# Side-chain substitutions in a nanobody directed against the toxin RelE

The target was the addiction module toxin RelE from Streptococcus, or a domain of it, with the sequence: MDYKEQDGLKRYRLEISDTVLKKLADIELYIAENYSKISAKNKVTEIFDALSGLEIFPHGGFSIDERFGVRLDDTWETRGVPLKKDYLALYLIDENNSVVVVTDLFSTKSDYIKALKKD

The starting binder was a nanobody (VHH) of 124 residues: DVQLVESGGGLVHPGGSLRLSCAASGRTVRNLVIGWFRQAPGKDREFVAAIRWKGGITYYADSVQGRFTISRDNDKNSVYLQMNSLKPEDTAVYYCAAASDPLSLLREDEIDYWGRGTQVTVSS

This is the structural model for those sequences.
Amino acid sequence: MDYKEQDGLKRYRLEISDTVLKKLADIELYIAENYSKISAKNKVTEIFDALSGLEIFPHGGFSIDERFGVRLDDTWETRGVPLKKDYLALYLIDENNSVVVVTDLFSTKSDYIKALKKD
Amino acid sequence: DVQLVESGGGLVHPGGSLRLSCAASGRTVRNLVIGWFRQAPGKDREFVAAIRWKGGITYYADSVQGRFTISRDNDKNSVYLQMNSLKPEDTAVYYCAAASDPLSLLREDEIDYWGRGTQVTVSS
Repeated sequence: MDYKEQDGLKRYRLEISDTVLKKLADIELYIAENYSKISAKNKVTEIFDALSGLEIFPHGGFSIDERFGVRLDDTWETRGVPLKKDYLALYLIDENNSVVVVTDLFSTKSDYIKALKKD
Repeated sequence: DVQLVESGGGLVHPGGSLRLSCAASGRTVRNLVIGWFRQAPGKDREFVAAIRWKGGITYYADSVQGRFTISRDNDKNSVYLQMNSLKPEDTAVYYCAAASDPLSLLREDEIDYWGRGTQVTVSS
């Protein structure tokens, strides 16, 4: 006799890479210098809040590797999730440890496709 | 306000492991990002790893990614740094640090609280 299916939502821990942390700092500085410190803080908070959704629904994004014909990580499929139409976050899912690692962040207004296809 | 006390430093051979502890006290600890900086002789102090208490989001410098693991214990108000696969270049004084804004991890002059430091020496 088999066990019944596991139900309920699996919760993942979120890990932010050094690259993403540095890019968030650059975003904050740019907005603070060109608009206001309040707007900069609000934007960074908005991005962190949007990333927290990956703690519950990390499979809701799409495969970057498949969509753009690349292989960004030797071990893990790279996934992407749009954040409020302004940014694209790249991430990996370590199912064994229940960890989502956010590996990169791009402005959707940048030529991020070119960046994804470069070494 | 907030006090940070490090322990667990010591001497270890390359490839070895150490676990650092940072005991935090104060009423606002749960609103902070708490972590570790290190300073090797003759070098600037650099970010190592941190954890946001609320939510448990973790941050790592590239140089320690995959070798170091940060964690917290809510009951003991403590943050731990497990350091595996240690290298001679990991030799430094390790400081516990805390700030309200995770982006302060990149700007050490924006760190709100510092511990006294604990020496880690990796030597063959």

The site on RelE consisted of a strand, running from Arg13 to Ser17, and the helical surface beside it. Leu14 and Ile16 of the strand, together with the helical residues Leu21, Leu24, Ala25, Val44 and Phe48, offered nonpolar surface, while Glu15, Asp18, Lys22 and Glu28 added charged groups. In the starting model, Thr58 in the nanobody's second complementarity-determining region (CDR2) formed backbone hydrogen bonds with the target strand. CDR3 laid Pro102, Leu103, Leu105 and Leu106 against the helices, and its Arg107 made a salt bridge with target Glu28. Residues are numbered sequentially along each chain, not by an antibody scheme.

All structures and effects described here came from computation, and none was measured experimentally. Each mutant was made from, and compared with, the best design at that point, termed the reference.

1. The CDR2 substitution I57T was predicted to bind better than the starting design and became the reference. Ile57 had rested against Leu14 and Ile16 of the target strand, and Thr57 kept both partners. Threonine is branched at the β-carbon like isoleucine, a shape that suits an extended backbone, but it is smaller and carries a hydroxyl group. The new contact appeared elsewhere, between binder Leu103 and target Phe48. The smaller residue may have allowed CDR3 to settle differently on the helices, although the contacts at position 57 did not themselves explain the gain.

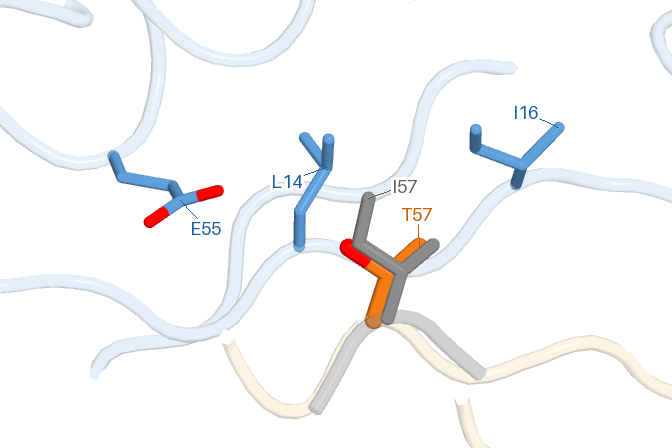
The I57T substitution, with the old side chain in gray, the new one in orange, and target residues Leu14, Ile16 and Glu55 in blue. The close-ups each come from a single predicted structure, whose polar contacts are dashed; the text counts only contacts that most of the models share.

2. With E108P in CDR3, the nanobody was predicted to bind better, and the proline was carried forward alongside Thr57. Neither Glu108 nor Pro108 made a persistent contact with RelE, so the effect was presumably indirect. Proline restricts the backbone and might have steadied the loop just after the residues that faced the target. Removal of a negative charge could also have contributed, and this mutant did not separate the two possibilities.

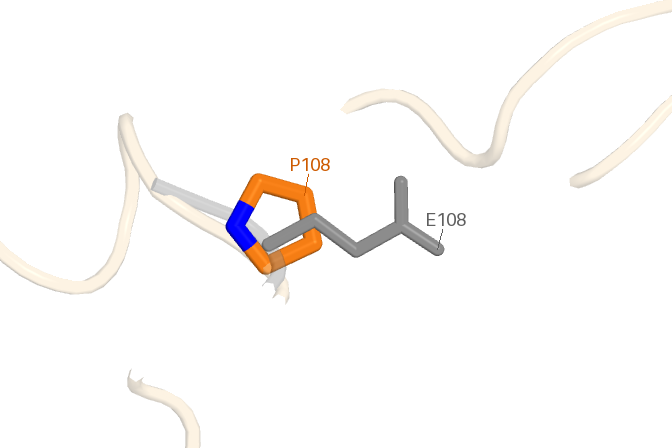
The E108P substitution, with no target residue near enough to be drawn.

3. The reversion T57I was predicted to bind worse, so the reference kept Thr57. The restored isoleucine again lay against target Leu14 and Ile16, while binder Leu103 lost its contact with target Phe48. This mirrored mutant 1, now in the presence of Pro108, and supported the inference that the residue at position 57 influenced how CDR3 sat on the target.

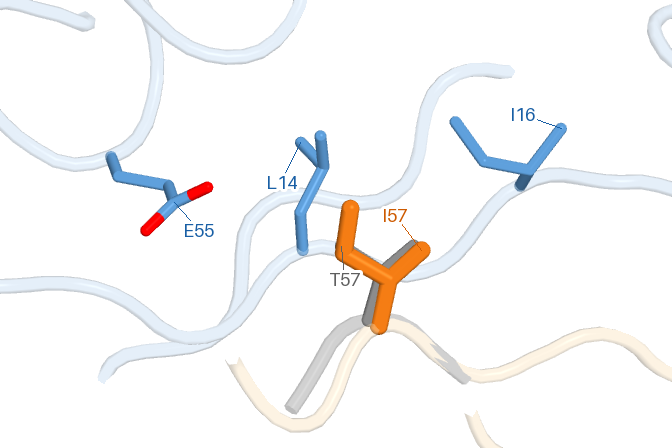
The T57I substitution beside target Leu14, Ile16 and Glu55.

4. The CDR3 mutant P102F was predicted to bind about as well as the reference and was not retained. Pro102 had touched only Phe48 of the target, whereas the larger phenylalanine also reached Ile16 and Leu21. The nanobody moved on the site, bringing its Arg52 against target Phe48 and both Arg52 and Lys54 into salt bridges with target Asp49. In exchange, binder Thr57, Asp62 and Leu103 drew away from target Leu14, Asp18 and Ala25, respectively. The gains and losses appeared to cancel.

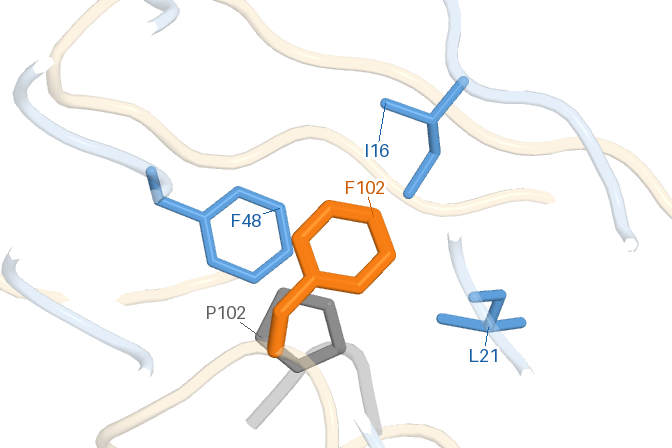
The P102F substitution with target Ile16, Leu21 and Phe48.

5. L106Q, also in CDR3, was predicted to bind far worse and was discarded. Leu106 had packed against target Leu21 and Lys22, but the mutant could not be placed on RelE with confidence, so no new contacts could be assigned. Glutamine ends in an amide that needs hydrogen-bonding partners. It was probably a poor match for a surface formed by a leucine and, presumably, the aliphatic stem of a lysine.

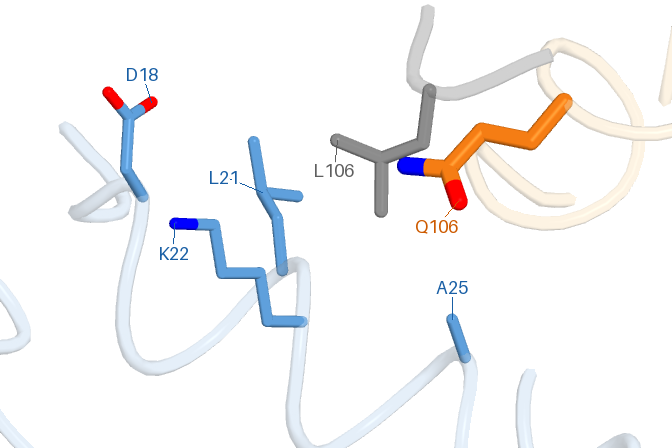
The L106Q substitution with target Asp18, Leu21, Lys22 and Ala25.

6. A nanobody carrying Y59V in CDR2 was predicted to bind far worse, leaving the reference unchanged. Tyr59 had spanned Ile16 on the target strand and Leu21 on the adjoining helix, linking the two parts of the site. The valine mutant yielded no reliable binding orientation. Although valine is hydrophobic, it was probably too short to cover the surface reached by the aromatic ring.

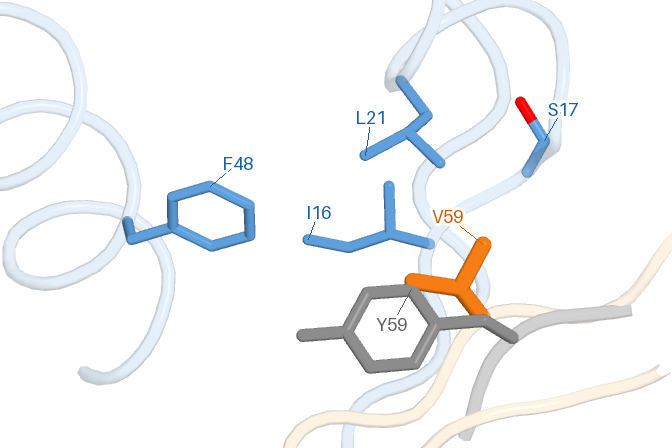
The Y59V substitution with target Ile16, Ser17, Leu21 and Phe48.

7. The CDR3 substitution L106V was predicted to bind better, and it joined Thr57 and Pro108 in the reference. Val106 preserved the leucine's contacts with target Leu21 and Lys22. In the nanobody framework, Phe47 came to rest on target Asp18, and Tyr60 gained backbone-to-backbone hydrogen bonds with target Ile16 and Asp18. Packing was lost between binder Asp62 and target Asp18, and between binder Leu103 and target Ala25. A side chain that was shorter but, unlike glutamine, still nonpolar may have let the framework approach and extend the backbone pairing begun by CDR2.

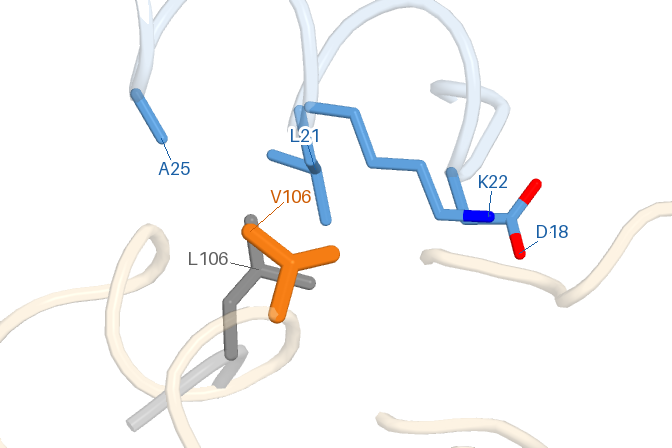
The L106V substitution with target Asp18, Leu21, Lys22 and Ala25.

8. T58A in CDR2 left predicted binding essentially unchanged and was not adopted. In the reference, Thr58 formed a hydrogen bond with target Arg13 as well as its backbone bonds to Leu14 and Ile16. Alanine gave up the bond to Arg13 but kept the backbone pairing, and the arginine found other partners in binder Tyr60 and Ile70. The threonine hydroxyl therefore seemed dispensable, perhaps because these new hydrogen bonds made up for it.

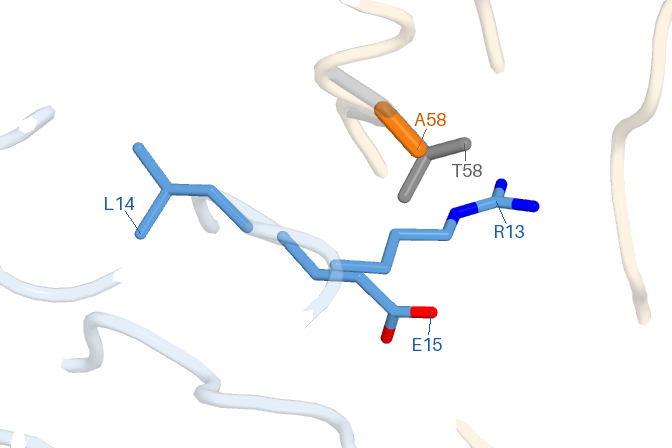
The T58A substitution beside target Arg13, Leu14 and Glu15.

9. The CDR2 mutant Y59K was predicted to bind far worse and was set aside. Whereas Tyr59 had lain across target Ile16 and Leu21, the lysine mutant gave no dependable model of the complex. Lysine has more reach than valine, but it is flexible, lacks a flat face and ends in a charge that is costly to bury. Length alone was apparently no replacement for the ring on this nonpolar patch.

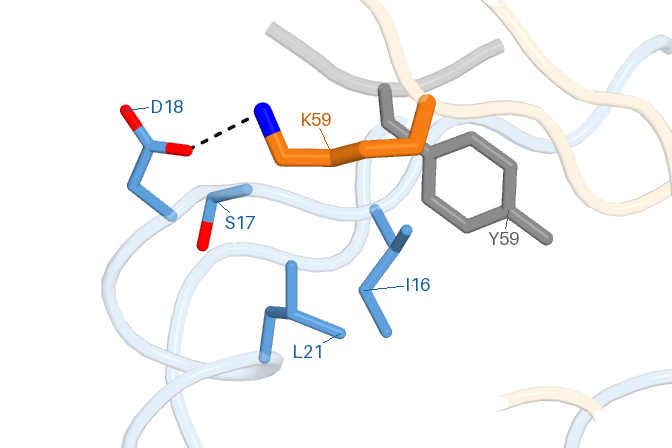
The Y59K substitution with target Ile16, Ser17, Asp18 and Leu21.

10. With L105M in CDR3, the design was predicted to bind worse, and the leucine was kept. Leu105 had packed against target Leu21, which Met105 only grazed. Both residues are hydrophobic and similar in volume, so the difference probably lay in shape. The branched end of leucine may have met Leu21 more fully than the slender, flexible chain of methionine could.

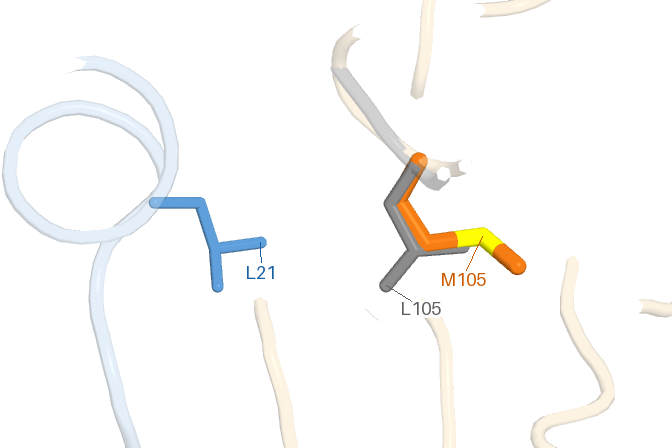
The L105M substitution next to target Leu21.

11. T58N in CDR2 was predicted to bind far worse and was not carried forward. Asn58 maintained the backbone bonds to target Leu14 and Ile16 but lacked the hydrogen bond to Arg13, and binder Leu103 lost contact with target Leu21. Since alanine had given up the same hydrogen bond without penalty, that loss alone was an unlikely cause. Here, however, Arg13 gained no replacement partners, and asparagine may also have fitted poorly beside the paired strands. The contacts did not fully account for the size of the effect.

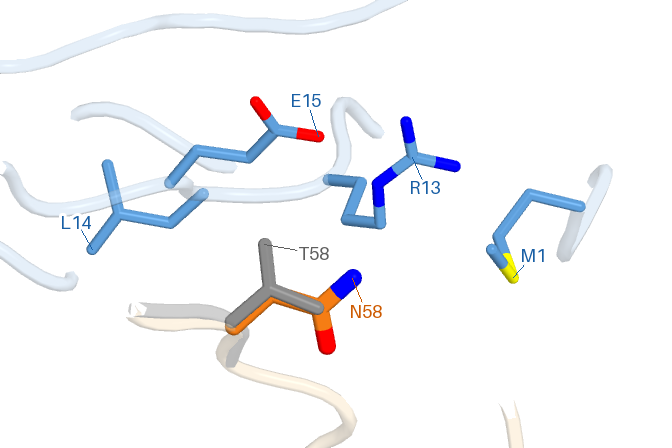
The T58N substitution with target Met1, Arg13, Leu14 and Glu15.

12. The CDR3 substitution P102Q gave a mutant predicted to bind far worse, so Pro102 remained. Glutamine still touched target Phe48, as proline had, but the nanobody changed position. Binder Phe47 no longer rested on target Asp18, binder Asp62 lost a backbone hydrogen bond with the same residue, and binder Leu103 parted from target Leu21. Because the bulkier phenylalanine had been tolerated, neither size nor loss of the proline ring seemed a sufficient explanation. More probably, the polar glutamine disturbed the fit without supplying nonpolar contacts in return.

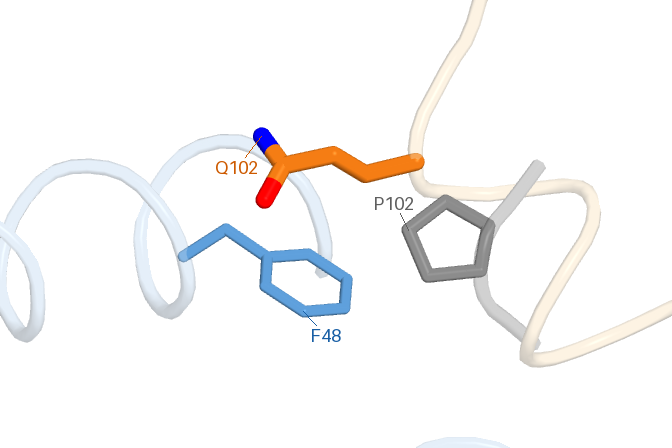
The P102Q substitution next to target Phe48.

13. L103S in CDR3 was predicted to bind far worse and was discarded. Leu103 had been lodged among target Leu21, Leu24, Glu28, Val44 and Phe48, in the middle of the helical surface. With serine in its place, no trustworthy arrangement of the complex emerged. So small and polar a side chain would be expected to leave this largely hydrophobic hollow unfilled, which suggested that the leucine served as an anchor.

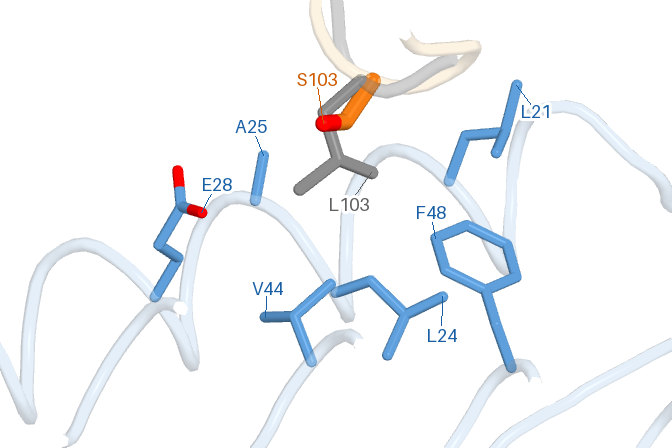
The L103S mutant laid onto the pose of the reference, with target Leu21, Leu24, Ala25, Glu28, Val44 and Phe48.

14. At the same position, L103T was also predicted to bind far worse, and the reference stood. Thr103 kept none of the leucine's partners and lay against target Lys41 instead, in a shifted complex that brought binder Tyr59 onto target Phe48. The extra methyl group relative to serine was apparently not enough, consistent with a need for a larger, wholly nonpolar side chain.

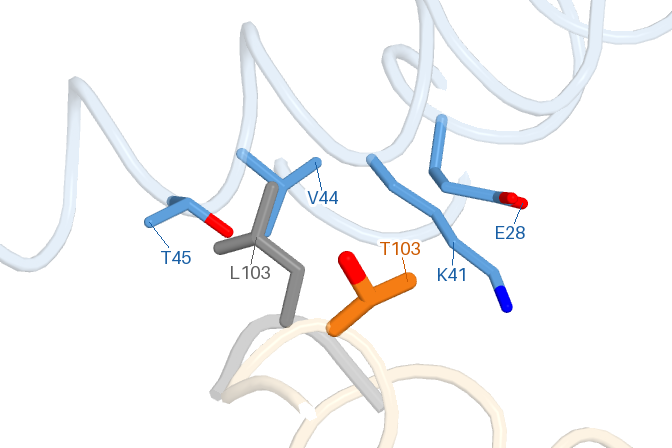
The L103T substitution, with the old binder laid onto the new pose and target Glu28, Lys41, Val44 and Thr45 drawn.

15. The CDR2 mutant Y59W was predicted to bind far worse and was not retained. Tryptophan contacted target Ile16 and Leu21 as tyrosine had, and binder Leu103 regained target Ala25. However, the neighboring binder residue Tyr60 lost its backbone bonds to target Ile16 and Asp18, and binder Phe47 came off Asp18. These were the framework contacts that had appeared with L106V, and the larger indole may have held this region away from the target. Together with valine and lysine, the result suggested that position 59 needed a ring of about the size of tyrosine's.

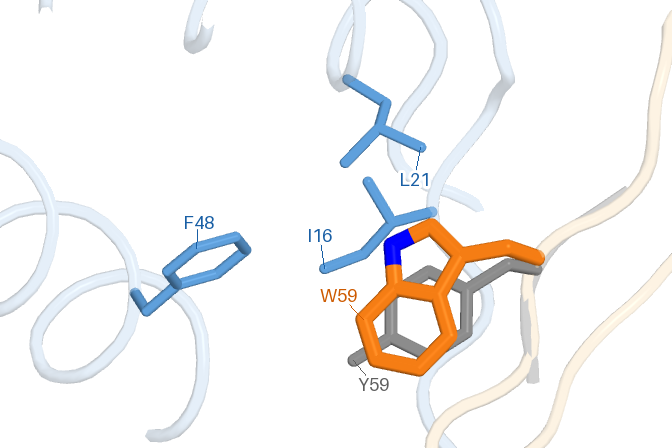
The Y59W substitution with target Ile16, Leu21 and Phe48.

16. L103I in CDR3 was predicted to bind about as well as the reference, which therefore kept its leucine. Ile103 retained target Leu24, Val44 and Phe48, gave up Leu21 and Glu28, and picked up Ala25. Binder Arg107 also gained a hydrogen bond to the backbone of Ala25. Set against serine and threonine, this result implied that hydrophobic bulk mattered more here than the exact branching of the side chain.

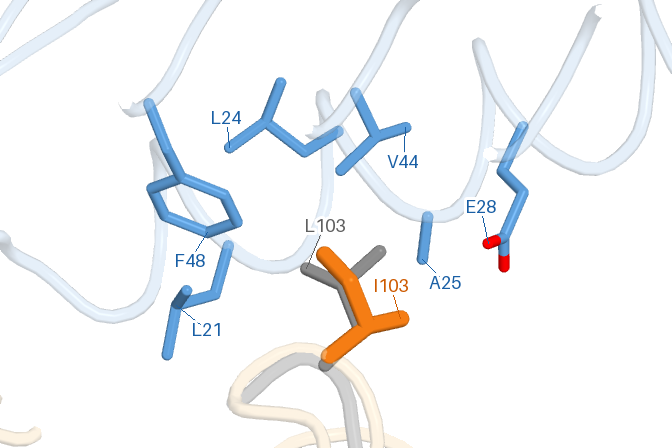
The L103I substitution with target Leu21, Leu24, Ala25, Glu28, Val44 and Phe48.

The best design overall was mutant 7, which carried I57T/L106V/E108P. It was predicted to bind far better than the starting nanobody, and its interface was modelled with confidence.

Its sequence was: DVQLVESGGGLVHPGGSLRLSCAASGRTVRNLVIGWFRQAPGKDREFVAAIRWKGGTTYYADSVQGRFTISRDNDKNSVYLQMNSLKPEDTAVYYCAAASDPLSLVRPDEIDYWGRGTQVTVSS

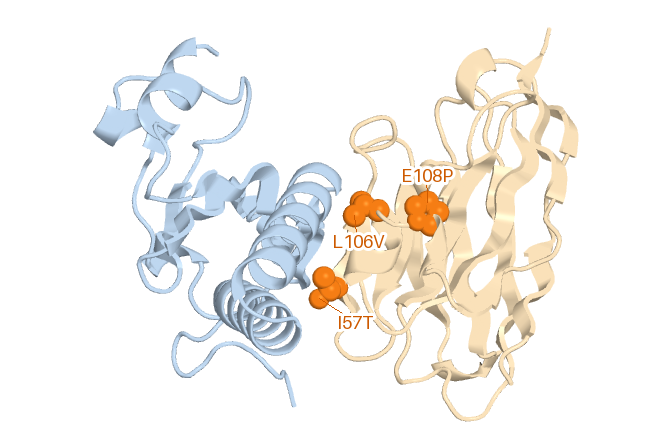
The whole final complex, with the target in pale blue, the binder in pale orange and the side chains that differ from the start as orange spheres.

Taken together, the predictions favored a binder that paired its backbone with the RelE strand and covered the adjacent helices with nonpolar side chains. The pairing ran through binder positions 58 and 60. Threonine or alanine served at 58, and threonine was preferred to isoleucine at 57. Tyr59 bridged target Ile16 and Leu21 and tolerated none of the replacements tried. On the helices, the models favored leucine or isoleucine at binder position 103, proline or phenylalanine at 102, leucine over methionine at 105, and the compact valine over leucine at 106. Proline was preferred to glutamate at 108, although it made no lasting contact with the target.

The predictions argued against polar side chains at 102, 103 and 106, against asparagine at 58, and against short, charged or oversized residues at 59. Extra bulk brought no predicted gain where it was tried. What this target appeared to favor was enough hydrophobic volume to fill the surface around its Leu21 and Phe48, in side chains compact enough to let the two backbones meet.